The target is an HTH crp-type domain-containing protein from Lactobacillus. The site is a patch of loops, helix and strand, and the binder is an antibody Fv.

Target sequence: MISKIVTSIPVTYDTFHKPGLNMIQCLILQLINTYDDGIGTEVSNKVIANFFSISTRTVSRSISKLEKLKYISTIYDRNKAIRIIHVLEEE

Starting design: VH: EVQLQESGPSLVKPSQTLSLTCSVTGDLIIFRNWNWIRKFPGNKLEYMGYISYEGSTHYNPSLKSRISITRDTSKNQYYLQLNSVTTEDTATYYCARIPGGNGTGYWGQGTTLTVSS VL: DVLMTQTPLSLPVSLGDQASISCRSSQSLDDERRTIQLEWYLQKPGQSPKLLIYKRHNLASGVPDRFSGSGSGTDFTLKISRVEAEDLGVYYCFQPSYEPLTFGAGTKLELK

Numbering is sequential along each chain. Binder residues are marked VH or VL, and unmarked residues are the target's. The starting design reaches from Ile5 and Val6, across the segment from Thr34 to Val43, to His86 and Leu88. It is the current lead until a mutant displaces it. All structures and binding changes are computed, and none has been confirmed by measurement.

## Mutant 1

With VH Asp27Trp and VH Arg32Glu, the binder likely ranks far below the current lead. VH Asp27 has no stable contact to lose, while VH Arg32 hydrogen-bonds to the Thr34 backbone, a donor role glutamate cannot fill. The mutant has no reliable pose, so the cause is uncertain.

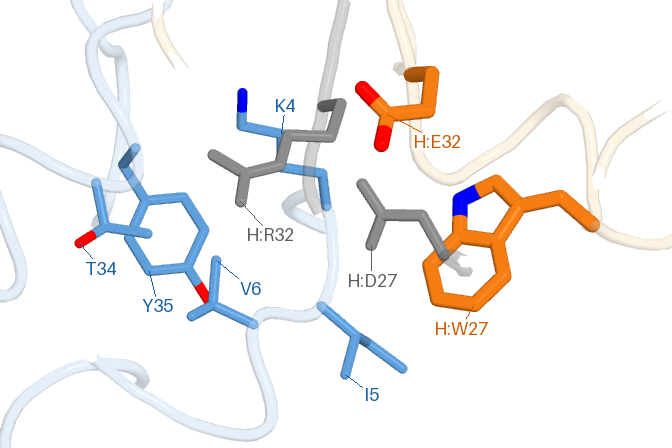
VH Arg32Glu and VH Asp27Trp near Val6, Thr34 and Tyr35, with old side chains gray, new ones orange and target residues blue. Only one of the repeated predictions is pictured each time, with dashes for its possible hydrogen bonds; the text goes by what most predictions agree on, which may be fewer bonds.

## Mutant 2

Predicted binding after VH Phe31Arg and VH Asn33Gly is sharply reduced. In the current lead, VH Phe31 rests against Ile5, Val6 and Tyr35, and VH Asn33 hydrogen-bonds to Asp37. No dependable complex emerges. Adding charge to a hydrophobic patch and deleting a polar contact could each contribute.

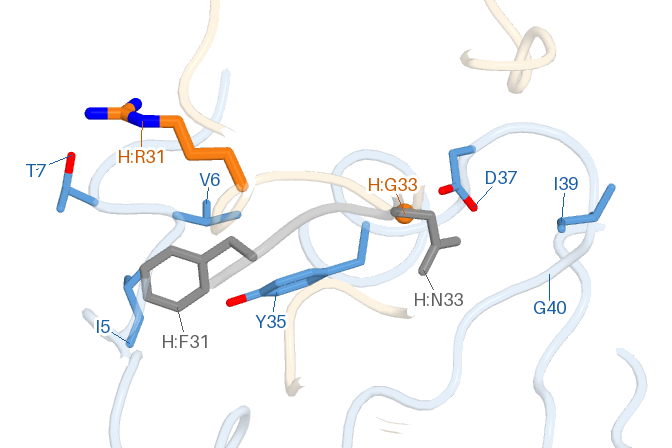
VH Phe31Arg and VH Asn33Gly with Ile5, Val6, Tyr35 and Asp37.

## Mutant 3

VH Phe31His with VH Ser56Leu amounts to a large predicted setback. The mutant cannot be placed with confidence. VH Ser56 only grazes Glue-rich surroundings at Glu42, so the likelier cause is histidine, whose smaller, polar ring may suit Ile5, Val6 and Tyr35 poorly.

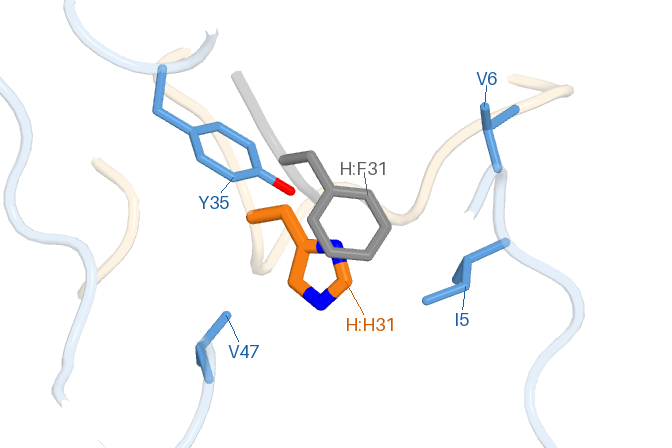
VH Phe31His with Ile5, Val6, Tyr35 and Val47.

## Mutant 4

VH Phe31Ile and VL Asn58Ile produce much weaker predicted binding. VL Asn58 merely brushes Glu90 and Glu91, and the new pose is again uncertain. Isoleucine keeps VH position 31 hydrophobic, which suggests that the size or flatness of phenylalanine also matters, though the edit is not isolated.

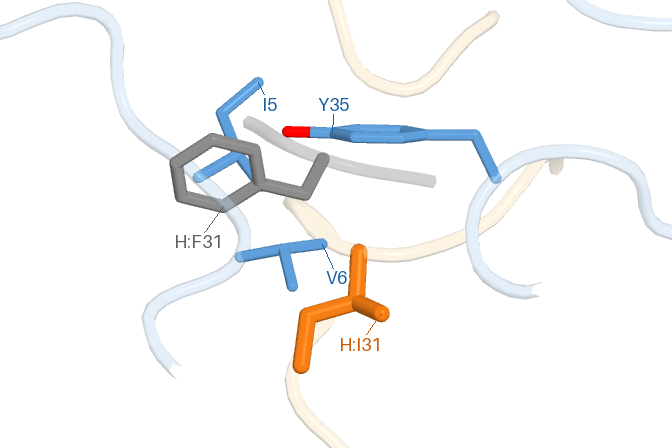
VH Phe31Ile with Ile5, Val6 and Tyr35.

## Mutant 5

With VH Tyr53Ala and VH Glu54Ser, the binder likely ranks above the current lead. Alanine gives up most of the tyrosine's contact with Val43. Serine hydrogen-bonds to Glu42, where glutamate only packed, plausibly relieving repulsion between two acids.

The pose shifts. VH Phe31 trades Ile5 for Thr7 and Phe51, VH Asp27 bonds to Thr7, and CDR-H3 loses contacts with Asp37 and Ile39. Both edits are carried forward.

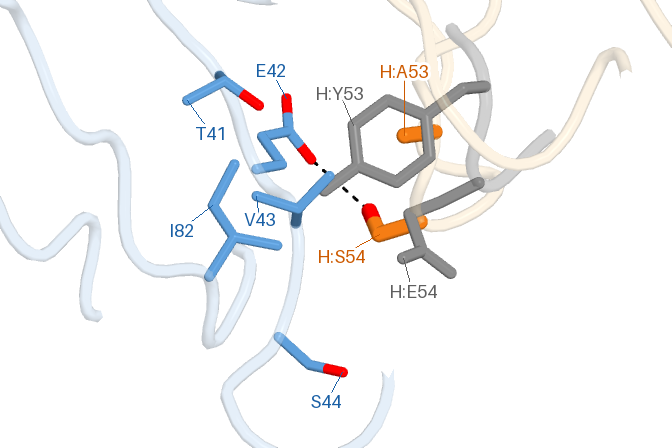
VH Tyr53Ala and VH Glu54Ser with Glu42, Val43 and Ile82.

## Mutant 6

Modelled binding after VH Arg32Lys and VL Pro96Ile is essentially unchanged. Lysine keeps the packing on Tyr35 but drops the bond to the Thr34 backbone. VL position 96 exchanges a backbone bond with Ile39 for packing on Gly38. Neither lost bond appears essential, and the current lead stays.

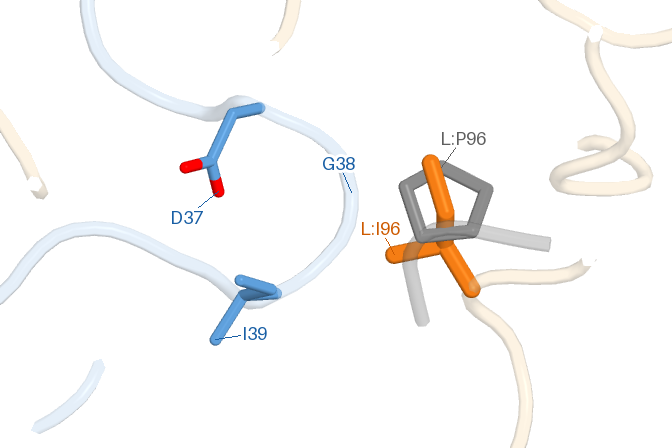
VL Pro96Ile with Asp37, Gly38 and Ile39.

## Mutant 7

VH Gly26Thr with VH Ser56Leu is a neutral change in the prediction and is not kept. VH position 26 loses a marginal contact with Val6. Leucine replaces serine's hydrogen bond to Glu42 with packing on Ile82, perhaps an even trade, and the pose shifts. Its tolerance here points further toward VH Phe31His as the problem in mutant 3.

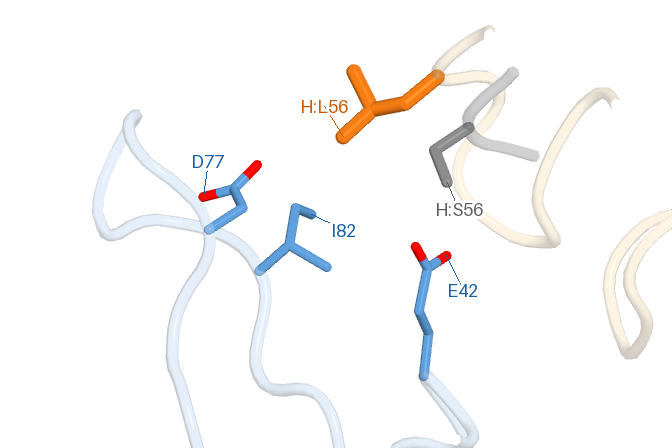
VH Ser56Leu with Glu42, Asp77 and Ile82.

## Mutant 8

VH Gly101Asn and VL Pro96Lys produce tighter predicted binding. Glycine offers the target's Asn33 only a backbone bond, whereas the new amide both bonds to it and packs against it. VL position 96 swaps its backbone bond with Ile39 for a lysine bond to the Asp37 backbone, bringing positive charge to an acidic loop.

CDR-L1 also gains contacts with His86, Leu88 and Glu89, while VH Asp27 releases Thr7. The credit cannot be divided, and both edits join the current lead.

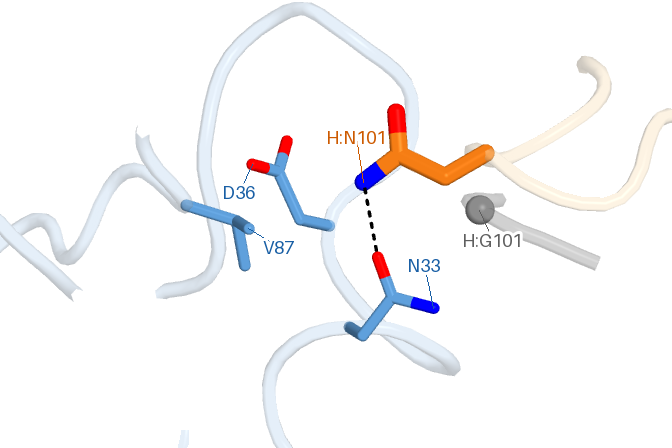
VH Gly101Asn with the target's Asn33, Asp36 and Val87.

## Mutant 9

With VL Arg33Gly and VL Thr35Ala, the binder likely ranks alongside the current lead, which is retained. Glycine loses the packing on Leu88 but keeps the backbone bond with Glu89. Alanine still lies against Glu89, without threonine's backbone bond. Both side chains seem dispensable in this background.

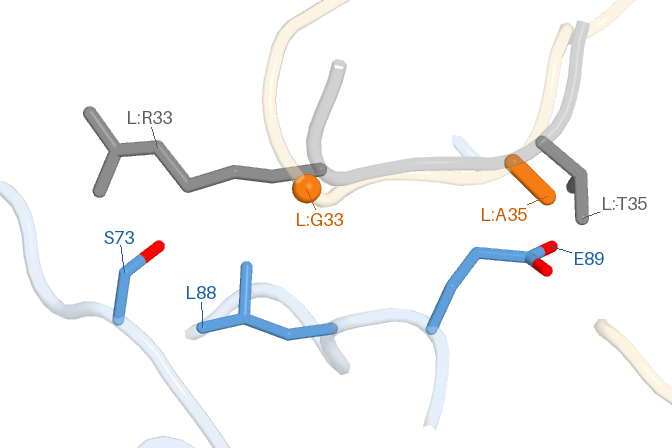
VL Arg33Gly and VL Thr35Ala with Ser73, Leu88 and Glu89.

## Mutant 10

Computed binding after VH Phe31Gly and VL Arg34Ser is greatly reduced. The phenyl ring sits among Thr7, Tyr35, Val47 and Phe51, a pocket glycine cannot fill. VL Arg34 bonds to His86 and the Gly38 backbone, whereas serine only skims Glu89. Two probable anchors disappear together, so their separate costs are unknown.

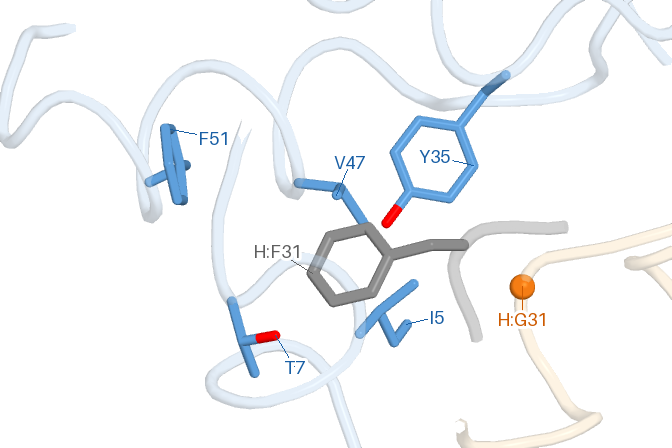
VH Phe31Gly with Thr7, Tyr35, Val47 and Phe51.

## Mutant 11

VH Ser54His with VH Ser56Asn is a major predicted setback. Both serines hydrogen-bond to Glu42. Histidine keeps such a bond and adds packing on Glu42 and Ile82, but asparagine only rests on Lys80. The pose shifts and VH Phe31 loses Thr7 and Phe51, suggesting that added bulk here disturbs the fit elsewhere.

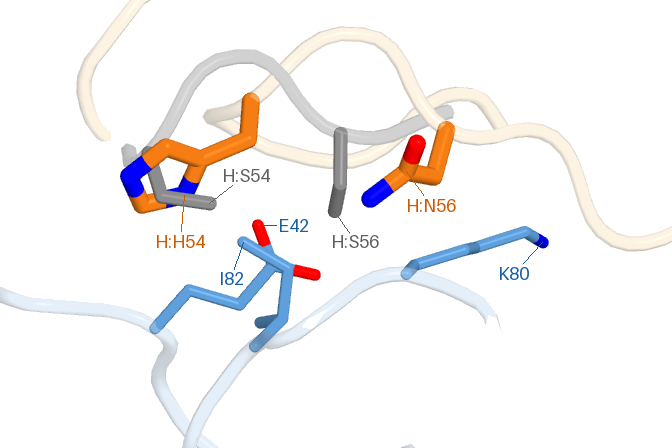
VH Ser54His and VH Ser56Asn with Glu42, Lys80 and Ile82.

## Mutant 12

VH Leu28Ser and VL Thr35Ala produce stronger predicted binding. Leucine packs on Ile5 and Val6; serine keeps the Ile5 contact and forms a backbone bond with Val6, perhaps because it lets the chains approach. Alanine again keeps only the packing on Glu89. Mutant 9 hints that serine supplies the gain, without isolating it. Both edits are carried forward.

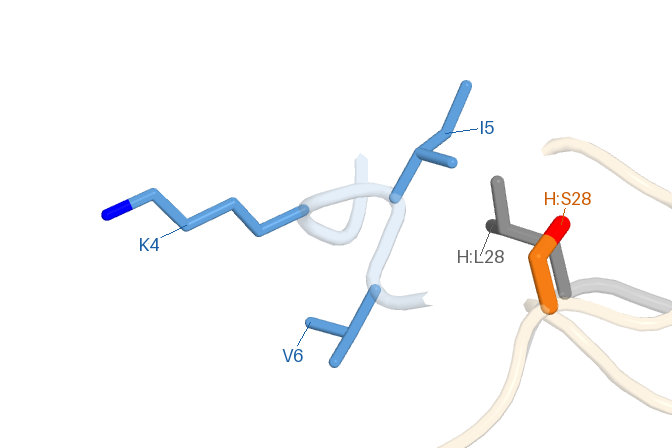
VH Leu28Ser with Lys4, Ile5 and Val6.

## Mutant 13

With VH Asp27Asn and VH Asn33Asp, the binder likely ranks far below the current lead. VH position 27 loses a bond to Thr7 that the current lead has regained. VH Asn33 bonds to Asp37 and the Gly40 backbone, while aspartate makes neither bond and sets a negative charge beside Asp37. That repulsion probably outweighs a new salt bridge from VH Arg32 to Asp37.

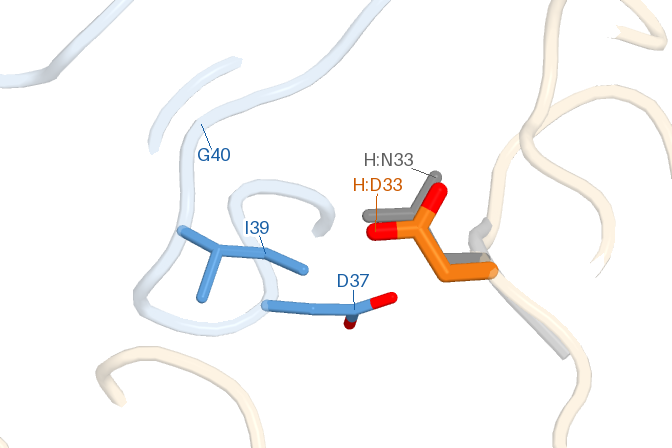
VH Asn33Asp with Asp37, Ile39 and Gly40.

## Mutant 14

Expected binding after VH Tyr50Asp and VL Arg33Asn is severely reduced. The short, charged aspartate hardly reaches Ile39, which tyrosine covers. In the current lead, VL Arg33 packs on Leu88, bonds to the Lys70 and Glu89 backbones and forms a salt bridge with Glu91. Asparagine retains only the main-chain bond with Glu89. Since glycine is tolerated there in mutant 9, losing the tyrosine may matter more.

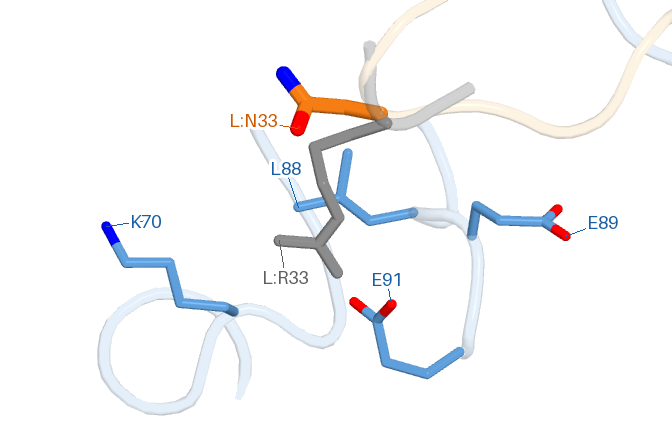
VL Arg33Asn with Lys70, Leu88, Glu89 and Glu91.

## Mutant 15

VH Ser54Ala with VL Arg33Gly is a predicted setback. Alanine touches Glu42 but has no hydroxyl to bond with it. Glycine keeps only the main-chain bond with Glu89, and VH Ser28 loses its bond to Val6. The missing hydroxyl is a plausible cause, although VL Arg33 is more engaged here than in the background of mutant 9.

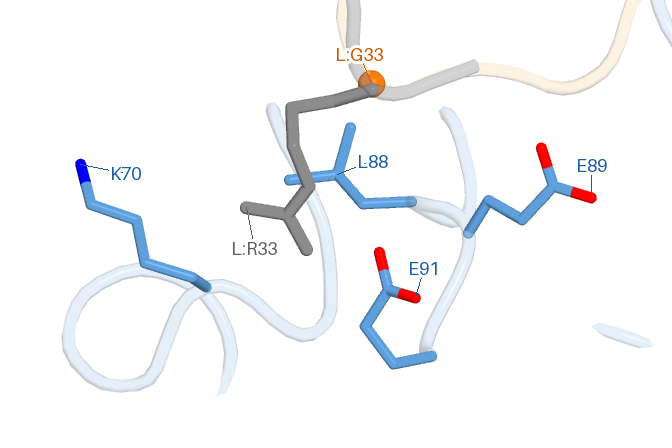
VL Arg33Gly with Lys70, Leu88, Glu89 and Glu91.

## Mutant 16

VH Ile30Met and VH Ile98Phe produce tighter predicted binding. VH position 30 makes no lasting target contact with either residue. VH Ile98 packs on Asp37, whereas phenylalanine only brushes Asp37 and Ile39. The contacts do not explain the gain. Both edits enter the current lead.

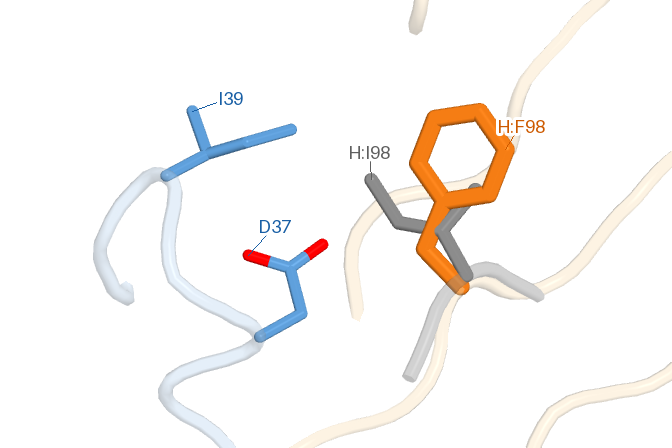
VH Ile98Phe with Asp37 and Ile39.

## Mutant 17

With VH Asp27Tyr and VL Ala35Asn, the binder likely ranks far below the current lead. Tyrosine forfeits the Thr7 bond and only grazes Thr34. Asparagine adds bonds to the Val87 and Glu89 backbones and packing on Leu88. However, the pose shifts and VH Phe31 leaves Thr7, Val47 and Phe51, a loss the new bonds apparently cannot repay.

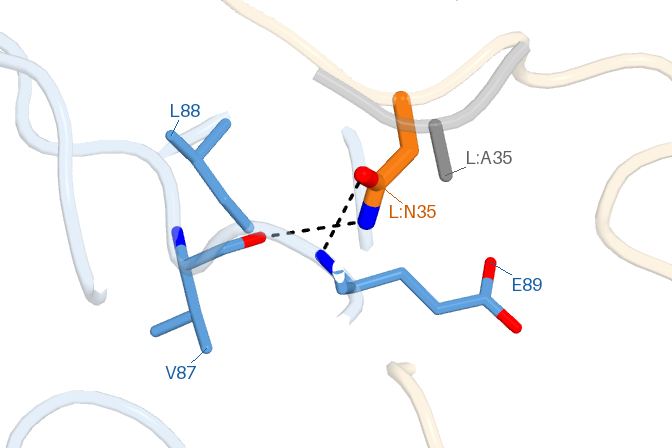
VL Ala35Asn with Val87, Leu88 and Glu89, the old binder laid onto the new pose.

## Mutant 18

Predicted binding after VH Ser54Tyr and VL Arg33Leu is much reduced. Leucine preserves the arginine's contacts with Leu88 and Glu89, while tyrosine packs on Glu42 without serine's hydrogen bond. VH Phe31 loses Phe51, VH Ala53 loses Val43 and VH Asp27 loses Thr7. As in mutant 11, a ring at VH position 54 may be too bulky.

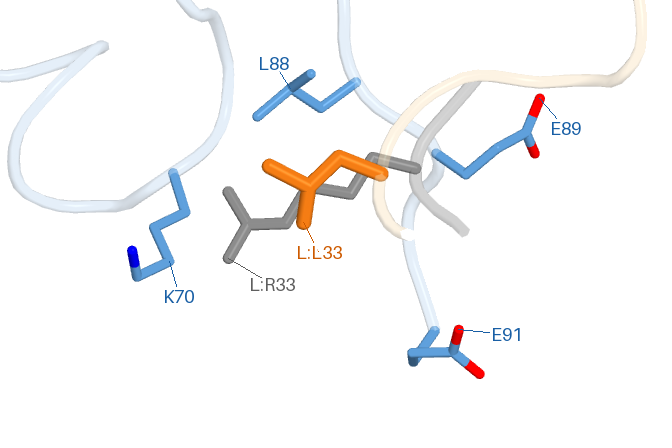
VL Arg33Leu with Lys70, Leu88, Glu89 and Glu91.

## Final design

Mutant 16 is the best design, ranking far above the start in predicted binding, with a confidently modelled interface. It carries VH Leu28Ser, VH Ile30Met, VH Tyr53Ala, VH Glu54Ser, VH Ile98Phe, VH Gly101Asn, VL Thr35Ala and VL Pro96Lys.

Final sequence: VH: EVQLQESGPSLVKPSQTLSLTCSVTGDSIMFRNWNWIRKFPGNKLEYMGYISASGSTHYNPSLKSRISITRDTSKNQYYLQLNSVTTEDTATYYCARFPGNNGTGYWGQGTTLTVSS VL: DVLMTQTPLSLPVSLGDQASISCRSSQSLDDERRAIQLEWYLQKPGQSPKLLIYKRHNLASGVPDRFSGSGSGTDFTLKISRVEAEDLGVYYCFQKSYEPLTFGAGTKLELK

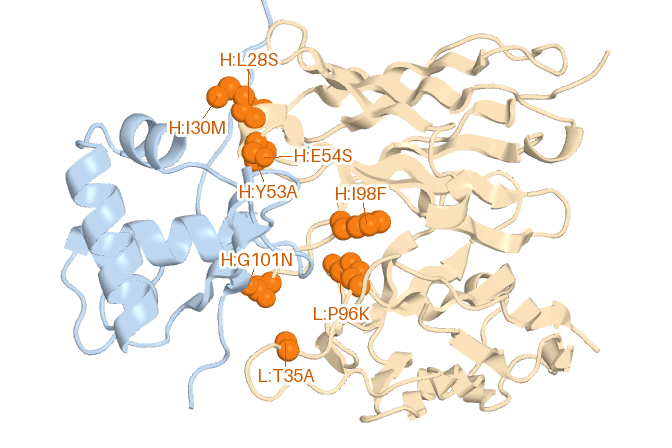
The whole final complex, with the target pale blue, the binder pale orange and side chains that differ from the start as orange spheres.

## What the target wants

Although every edit is tested in a pair, the predictions consistently favor phenylalanine at VH position 31, seated among Thr7, Tyr35, Val47 and Phe51. They also favor VH Tyr50 against Ile39.

The target's acidic residues appear to want hydrogen-bond donors. VH Asn33 and VL Lys96 engage Asp37, and VL Arg34 reaches Asp36, Gly38 and His86. VH Ser52, VH Ser54, VH Ser56 and VH His58 surround Glu42. The favored designs also keep an amide at VH position 101 facing the target's Asn33, aspartate at VH position 27 near Thr7, and small residues at VH positions 28 and 53 and VL position 35. VL position 33 seems more forgiving, since its bond to Glu89 uses the main chain.

The predictions disfavor acids facing Asp37 or Glu42, rings at VH positions 27 and 54, and edits that add local contacts while drawing VH Phe31 out of its pocket.